A protein surface made mostly of valine, isoleucine, proline and aromatic rings offers an antibody few side chains to hydrogen-bond with. A binder has to match its greasy contours and find polar partners largely in exposed backbone. That was the problem posed by this site on an MD-2-related lipid-recognition domain-containing protein from Myida.

The target sequence: MYKNCGPDSIKYISMDPCEIEPCVFTKGENVSVTIDFTTNSTVTDVQAKVYGEVAGVFVPFALPNPDGCQGCDLTCPLGAGEQSYTNTFPVLAIYPEIKVVVKWELLDQDSNTLVCFEFPMQITESAGNIY

The starting antibody Fv: VH: DVQLQESGPSLVKPSQTLSLTCSVTGDSISRNFWSWIRKFPGNRLEYMGFVSSDDNTYYNPSLKSRISITRDTSKNQYYLDLNSVTTEDTATYYCANLNSFYWGQGTLVTVSA VL: DIVLTQSPATLSVTPGNSVSLSCRASQSINYILHWYQQKSHESPRLLIKYADELDSGIPSRFSGSGSGTDFTLSINSVETEDFGMYFCQQLVFFVATFGGGTKLEIK

The predicted pose of the binder on its target:
Amino acid sequence: MYKNCGPDSIKYISMDPCEIEPCVFTKGENVSVTIDFTTNSTVTDVQAKVYGEVAGVFVPFALPNPDGCQGCDLTCPLGAGEQSYTNTFPVLAIYPEIKVVVKWELLDQDSNTLVCFEFPMQITESAGNIY
Amino acid sequence: DVQLQESGPSLVKPSQTLSLTCSVTGDSISRNFWSWIRKFPGNRLEYMGFVSSDDNTYYNPSLKSRISITRDTSKNQYYLDLNSVTTEDTATYYCANLNSFYWGQGTLVTVSA
Amino acid sequence: DIVLTQSPATLSVTPGNSVSLSCRASQSINYILHWYQQKSHESPRLLIKYADELDSGIPSRFSGSGSGTDFTLSINSVETEDFGMYFCQQLVFFVATFGGGTKLEIK
Repeated sequence: MYKNCGPDSIKYISMDPCEIEPCVFTKGENVSVTIDFTTNSTVTDVQAKVYGEVAGVFVPFALPNPDGCQGCDLTCPLGAGEQSYTNTFPVLAIYPEIKVVVKWELLDQDSNTLVCFEFPMQITESAGNIY
Repeated sequence: DVQLQESGPSLVKPSQTLSLTCSVTGDSISRNFWSWIRKFPGNRLEYMGFVSSDDNTYYNPSLKSRISITRDTSKNQYYLDLNSVTTEDTATYYCANLNSFYWGQGTLVTVSA
Repeated sequence: DIVLTQSPATLSVTPGNSVSLSCRASQSINYILHWYQQKSHESPRLLIKYADELDSGIPSRFSGSGSGTDFTLSINSVETEDFGMYFCQQLVFFVATFGGGTKLEIK
């Protein structure tokens, strides 16, 4: 389950692996995020900005591929209509084993918000560890 | 105007616990995350860990069995405890909020018999 | 683990000349890299945040560039007050790492 922080554009979101909320991500594994959304006009660029929130503050997360027009299952420029964005990133060993709220934004060429959502997650050493 | 100030002993004997206090003014430690960093002779910086207001902590794996970072929101202070110190723990210790780019002035702690 | 490698370790320069300092990350950190200056017995002083944003009050002779894994701090026309240590620092997902530093000294 996620919280919308942007326009009413999101059809649904899936995350893999995430069988039970809050999503538990294991160091050394990849996480895939898929966002199905709609656009109302031509979009020439899509940039992803991701943040982790702890104790009321958001800290930027260095998403390995922030360019949504490259390797994210989008064909830019986007026309108006239904779109499906997918990005995959590794869970690095340096990441702290904490509970965090992730905020994910997709922005257009003018830095207008196409998508914004937040979801809780936790990082662990081993699959199946408690949250 | 946010200020961080380290306090504690400047000399600690080997095998003892090094305990430092960071006093924060101008902001509340009930928000954000609050870190300890140390600088060894020879200018190497080491990130030690953080504590946040929602009970999250992180400790550098190289220190994990010896380190504790705690807080007292009523005093607006957070603390470093480093157990079983050796002369290799001699360093200048900083408290910091790295998200807002605030650093304390640093305190030199020497570990010597 | 994210390792920051700074080069050169020492850079000798005559005041008035320009220099560039390198910071290389072992994996992409996008733009989330900060540059600090530290003089003897002082706390680190923020120069550049987020790869290329000059912090308030820092002279315009300082500039930063780069993204991904390769980052550069440039100092145009070095002044005598610029000598000291320079560190890069990343803060990806709440955990910081620091480069080994570059010492800028008078030639």

Every structure and outcome here was computed, and none came from a binding experiment. Antibody residues are marked VH or VL and numbered sequentially along each chain. Each variant was made from, and compared with, the best design so far, called the reference.

The first variant changed VH asparagine 56 to leucine and VL valine 92 to threonine, and it was a far poorer predicted binder. VH Asn56 had rested against target Ile98 and hydrogen-bonded to the backbone of target Lys99, while VL Val92 had met target Tyr95. Leucine's side chain cannot make that bond, and threonine brings a hydroxyl to a nonpolar contact. Either could have hurt, but the variant could not be placed reliably on the target.

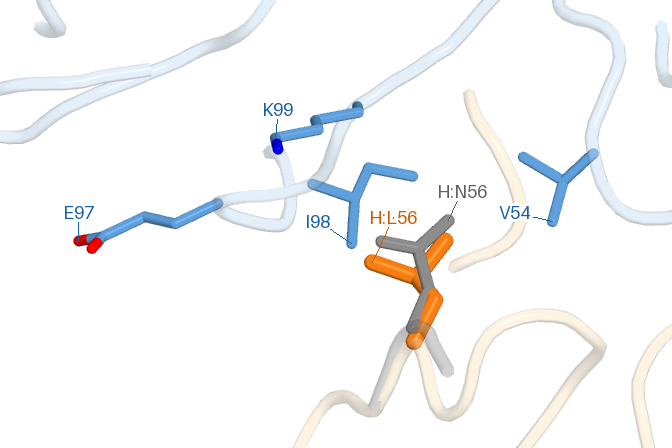
VH asparagine 56 to leucine, overlaid on the earlier pose, with the old side chain gray, the new one orange and target Val54, Glu97, Ile98 and Lys99 blue. The close-ups each come from a single predicted structure, whose polar contacts are dashed; some don't hold up in repeat predictions, and the text doesn't count them.

Mutating VH asparagine 99 to alanine, in CDR-H3, improved predicted binding. The asparagine had pressed against target Val59, whereas alanine only grazed that residue and Val57. Removing a polar amide from beside these valines may have been worth more than the contact it supplied. This variant became the reference.

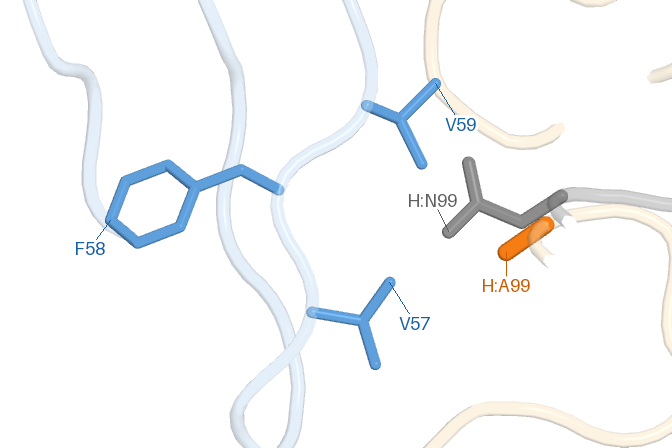
VH asparagine 99 to alanine, beside target Val57, Phe58 and Val59.

In CDR-H1, VH serine 30 to threonine together with VH asparagine 32 to glycine scored above the reference. Threonine brushed target Ala55, where serine had made no lasting contact. Glycine gave up the asparagine's contact with target Val57 but kept the backbone-to-backbone hydrogen bond to Ala55. Shedding another amide near a valine may have helped, although the two mutations were not separated. Both were carried forward.

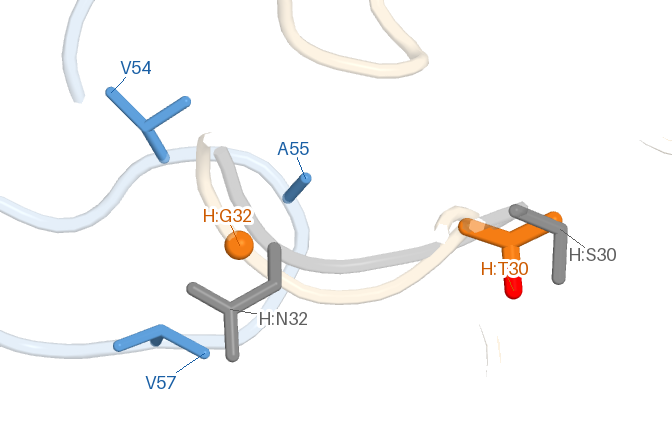
VH asparagine 32 to glycine and serine 30 to threonine, with target Val54, Ala55 and Val57.

Changing VL aspartate 55 to glutamate left predicted binding essentially unchanged. Neither side chain engaged the target steadily from this CDR-L2 position, so a longer acid presumably had little to act on. The aspartate stayed.

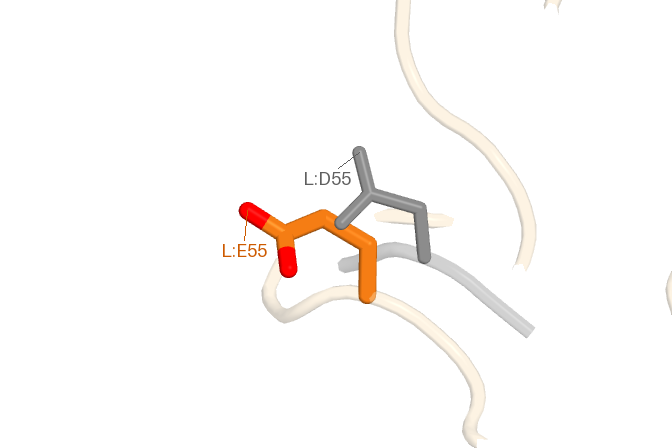
VL aspartate 55 to glutamate, with no target residue near enough to show.

VH serine 53 to histidine was predicted to impair binding. This CDR-H2 serine had only skimmed target Ala55, and histidine settled against it more fully. The added contact does not explain the loss, though a bulky, polar ring may have been awkward to accommodate there. Serine was retained.

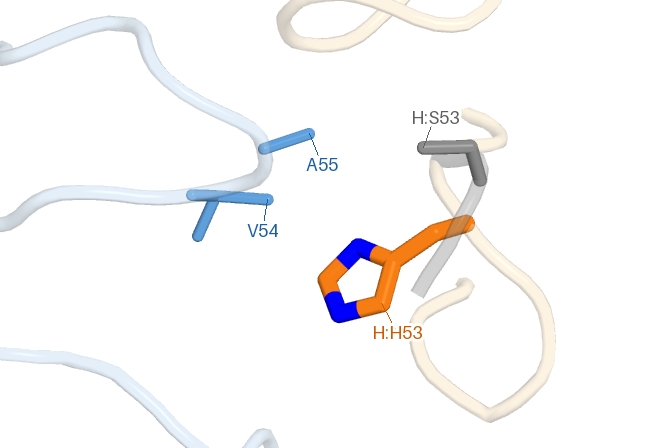
VH serine 53 to histidine, near target Val54 and Ala55.

With VL tyrosine 50 changed to methionine, the design scored about level with the reference. Methionine lay against target Pro60 as tyrosine had, suggesting that a flexible nonpolar chain could stand in for the ring. The mutation was not adopted.

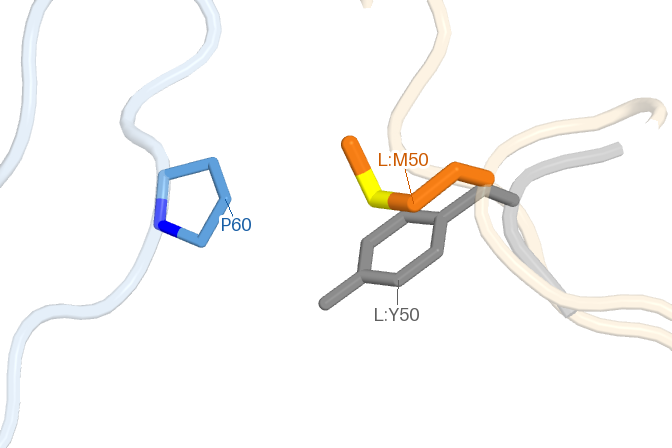
VL tyrosine 50 to methionine, beside target Pro60.

Changing the same VL tyrosine 50 to valine gave a poorer predicted binder. The contact with target Pro60 disappeared, and valine found no other steady partner. Since methionine had been tolerated, the likely requirement was reach: valine is hydrophobic, but short. The reference kept its tyrosine.

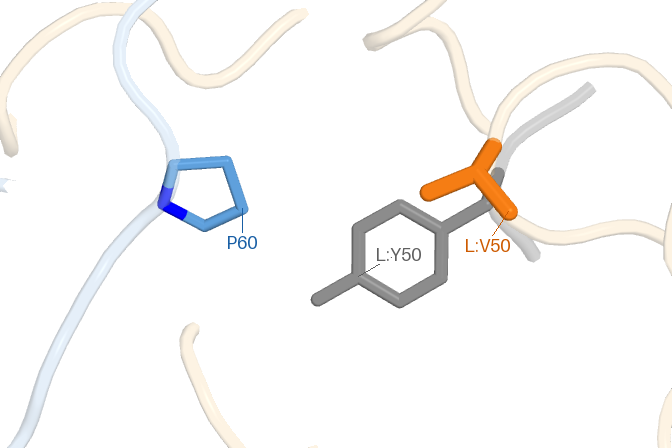
VL tyrosine 50 to valine, shown with target Pro60.

The next variant combined VH serine 52 to leucine with VH tyrosine 58 to arginine, and predicted binding fell sharply. In the reference, the serine lightly touched target Val54 and Ala55, and the tyrosine lay on target Pro96. No trustworthy pose emerged for the variant, which was dropped. Leucine might have crowded a tight space, or arginine might have been a poor substitute for an aromatic face against proline.

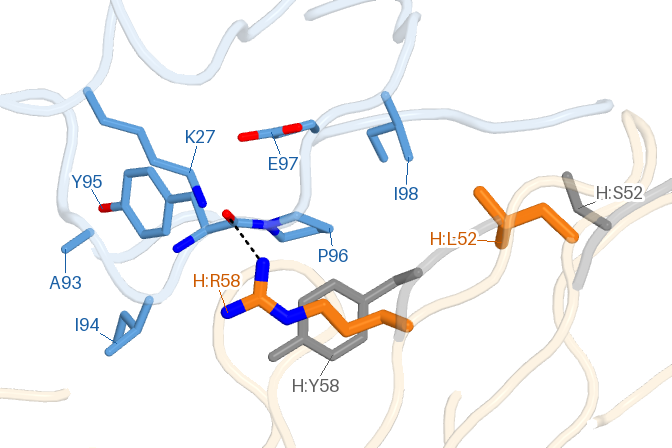
VH tyrosine 58 to arginine and serine 52 to leucine, with target residues including Tyr95, Pro96, Glu97 and Ile98.

VH glycine 32 to aspartate scored below the reference. The backbone hydrogen bond to target Ala55 survived, and the side chain reached target Val57, much as the original asparagine had. A carboxylate is costly to pull out of water against a valine, which fits the idea that this spot disfavored polar side chains. Glycine's backbone freedom may also have mattered, and it remained in place.

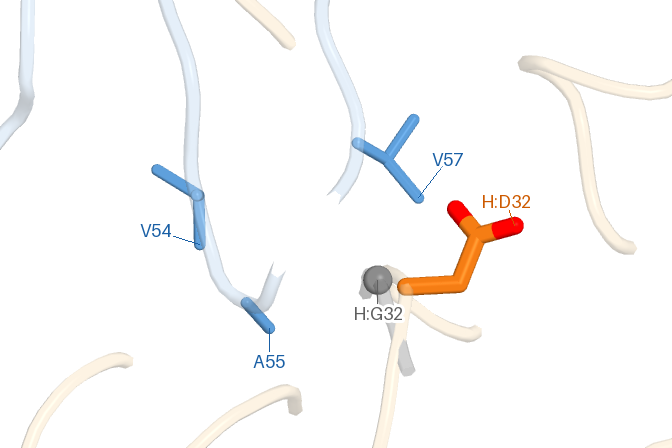
VH glycine 32 to aspartate, with target Val54, Ala55 and Val57.

Pairing VH arginine 31 to tyrosine with VH threonine 57 to tryptophan made no appreciable difference to predicted binding. Arginine had grazed target Ala55, Gly56 and Val57, while tyrosine grazed only Ala55. Tryptophan, for all its size, touched target Ile98 as lightly as threonine had. Elsewhere, VH Asp54 gained a contact with target Ala55. Both mutated positions seemed peripheral enough to accept large rings, but neither mutation was kept.

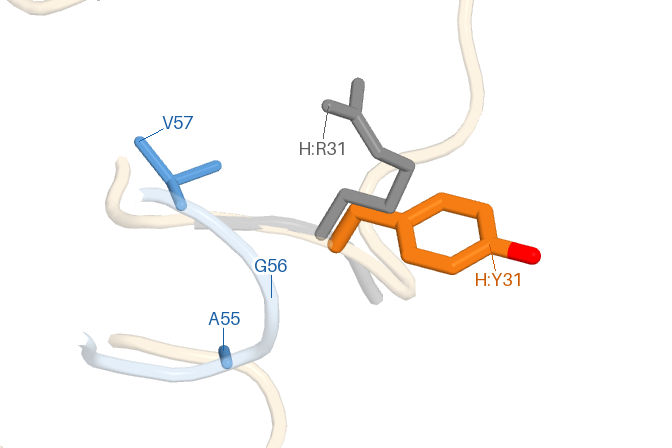
VH arginine 31 to tyrosine, near target Ala55, Gly56 and Val57.

VH arginine 31 to proline, made alongside VH phenylalanine 50 to valine, scored far below the reference. The arginine's contacts had been slight, but the phenylalanine had leaned on target Ile98. Proline could have distorted CDR-H1, and valine could have left a hollow where the ring had been. Without a dependable model of the complex, both explanations remained conjecture, and the reference stood.

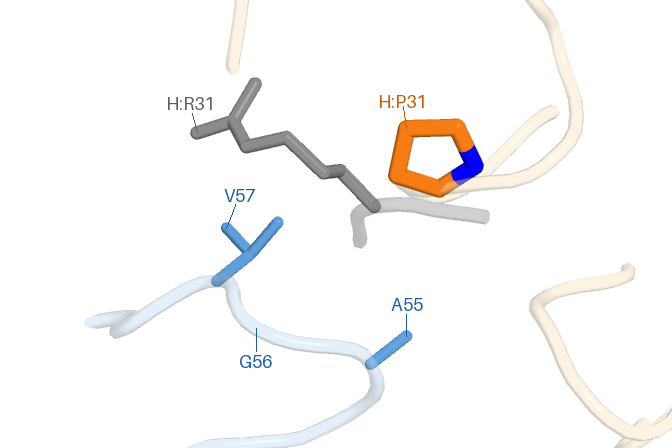
VH arginine 31 to proline, with target Ala55, Gly56 and Val57.

Mutating VH phenylalanine 33 to valine reduced predicted binding. The ring had covered target Val59, whereas valine met target Val54 instead. The effects spread to CDR-L3, where VL Phe94 lost target Gly52, Glu53 and Ile98 and picked up Val57. New contacts from VL Phe93 to target Gly52 and from VH Asp54 to target Ala55 apparently did not compensate. VH Phe33, which was retained, may therefore have helped to seat the neighboring chain too.

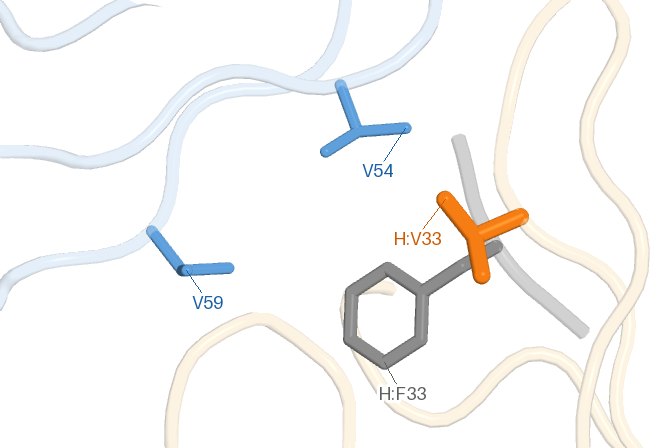
VH phenylalanine 33 to valine, beside target Val54 and Val59.

A variant carrying VH aspartate 55 to glutamate and VH threonine 57 to phenylalanine was a better predicted binder. Neither acid had a steady target contact, and phenylalanine, like threonine, only brushed target Ile98. The contacts thus offered no explanation, and neither mutation could be credited alone. Both entered the reference.

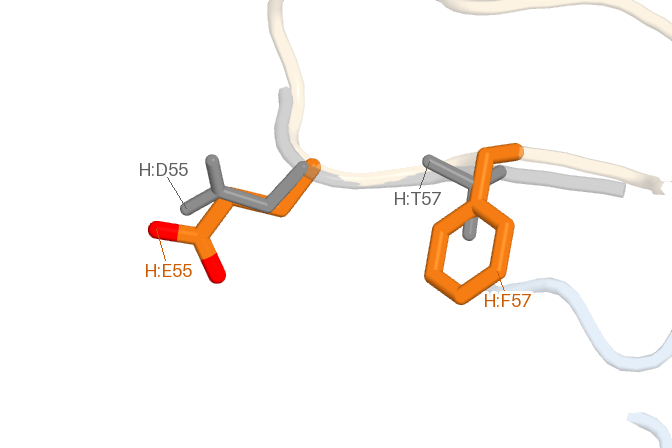
VH threonine 57 to phenylalanine and aspartate 55 to glutamate, with no target residue close enough to draw.

When VH aspartate 54 to glycine was combined with VL tyrosine 50 to methionine, predicted binding stayed about the same. Glycine lost both the aspartate's contact with target Ala55 and its hydrogen bond to that residue's backbone. Methionine again covered target Pro60, while VL Asp1 lost touch with target Ile94. The hydrogen bond may have been worth little, perhaps because water could replace it. Neither mutation was carried forward.

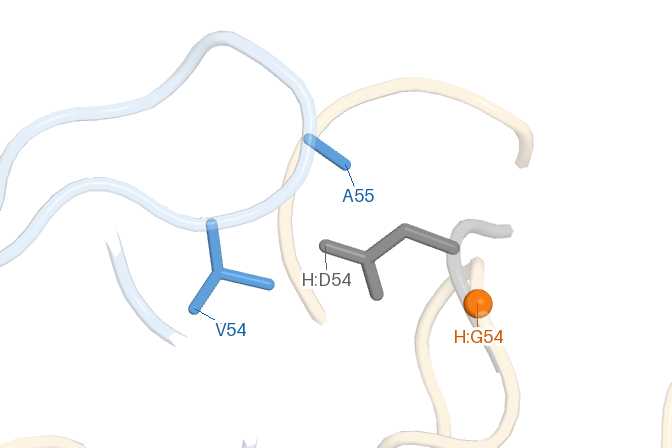
VH aspartate 54 to glycine, near target Val54 and Ala55.

The best design overall carried five mutations, all in VH: serine 30 to threonine, asparagine 32 to glycine, aspartate 55 to glutamate, threonine 57 to phenylalanine and asparagine 99 to alanine. It was a far better predicted binder than the starting antibody, and its interface was modelled with confidence.

Its sequence: VH: DVQLQESGPSLVKPSQTLSLTCSVTGDSITRGFWSWIRKFPGNRLEYMGFVSSDENFYYNPSLKSRISITRDTSKNQYYLDLNSVTTEDTATYYCANLASFYWGQGTLVTVSA VL: DIVLTQSPATLSVTPGNSVSLSCRASQSINYILHWYQQKSHESPRLLIKYADELDSGIPSRFSGSGSGTDFTLSINSVETEDFGMYFCQQLVFFVATFGGGTKLEIK

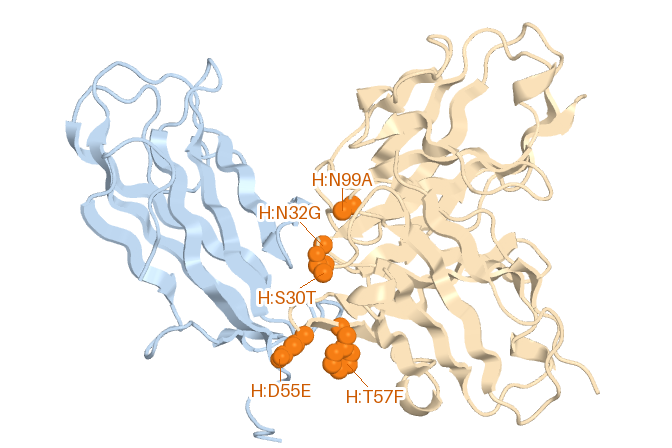
The final complex, with the target pale blue, the antibody pale orange and side chains that differ from the start as orange spheres.

For this target, the predictions favored a broad hydrophobic grip supported by hydrogen bonds to the backbone. At its center, VL Phe93 lay against target residues including Phe61, Tyr95, Met121 and Ile123, and VL Phe94 covered Gly52, Val54, Val59, Ile98 and Val100, although neither ring was tested by mutation. Around them, the predictions preferred phenylalanine to valine at VH 33, over target Val59, and a side chain at VL 50 long enough to reach target Pro60, whether tyrosine or methionine.

The rings of VH Phe50 and Tyr58, both on target Pro96 in the final model, also looked worth keeping, as did nonpolar VL Val92 and the amide of VH Asn56, though that evidence came only from paired mutations. Backbone partners on the target included Lys99 for VH Asn56, Ala55 for VH Gly32 and Leu63 for VL Asn30.

Along the target's stretch from Ala55 to Val59, the predictions favored small residues at three VH positions: glycine at 32, serine at 53 and alanine at 99. The changes to avoid were placing larger polar or charged groups there, even when they added contact, and cutting interface rings down to valine.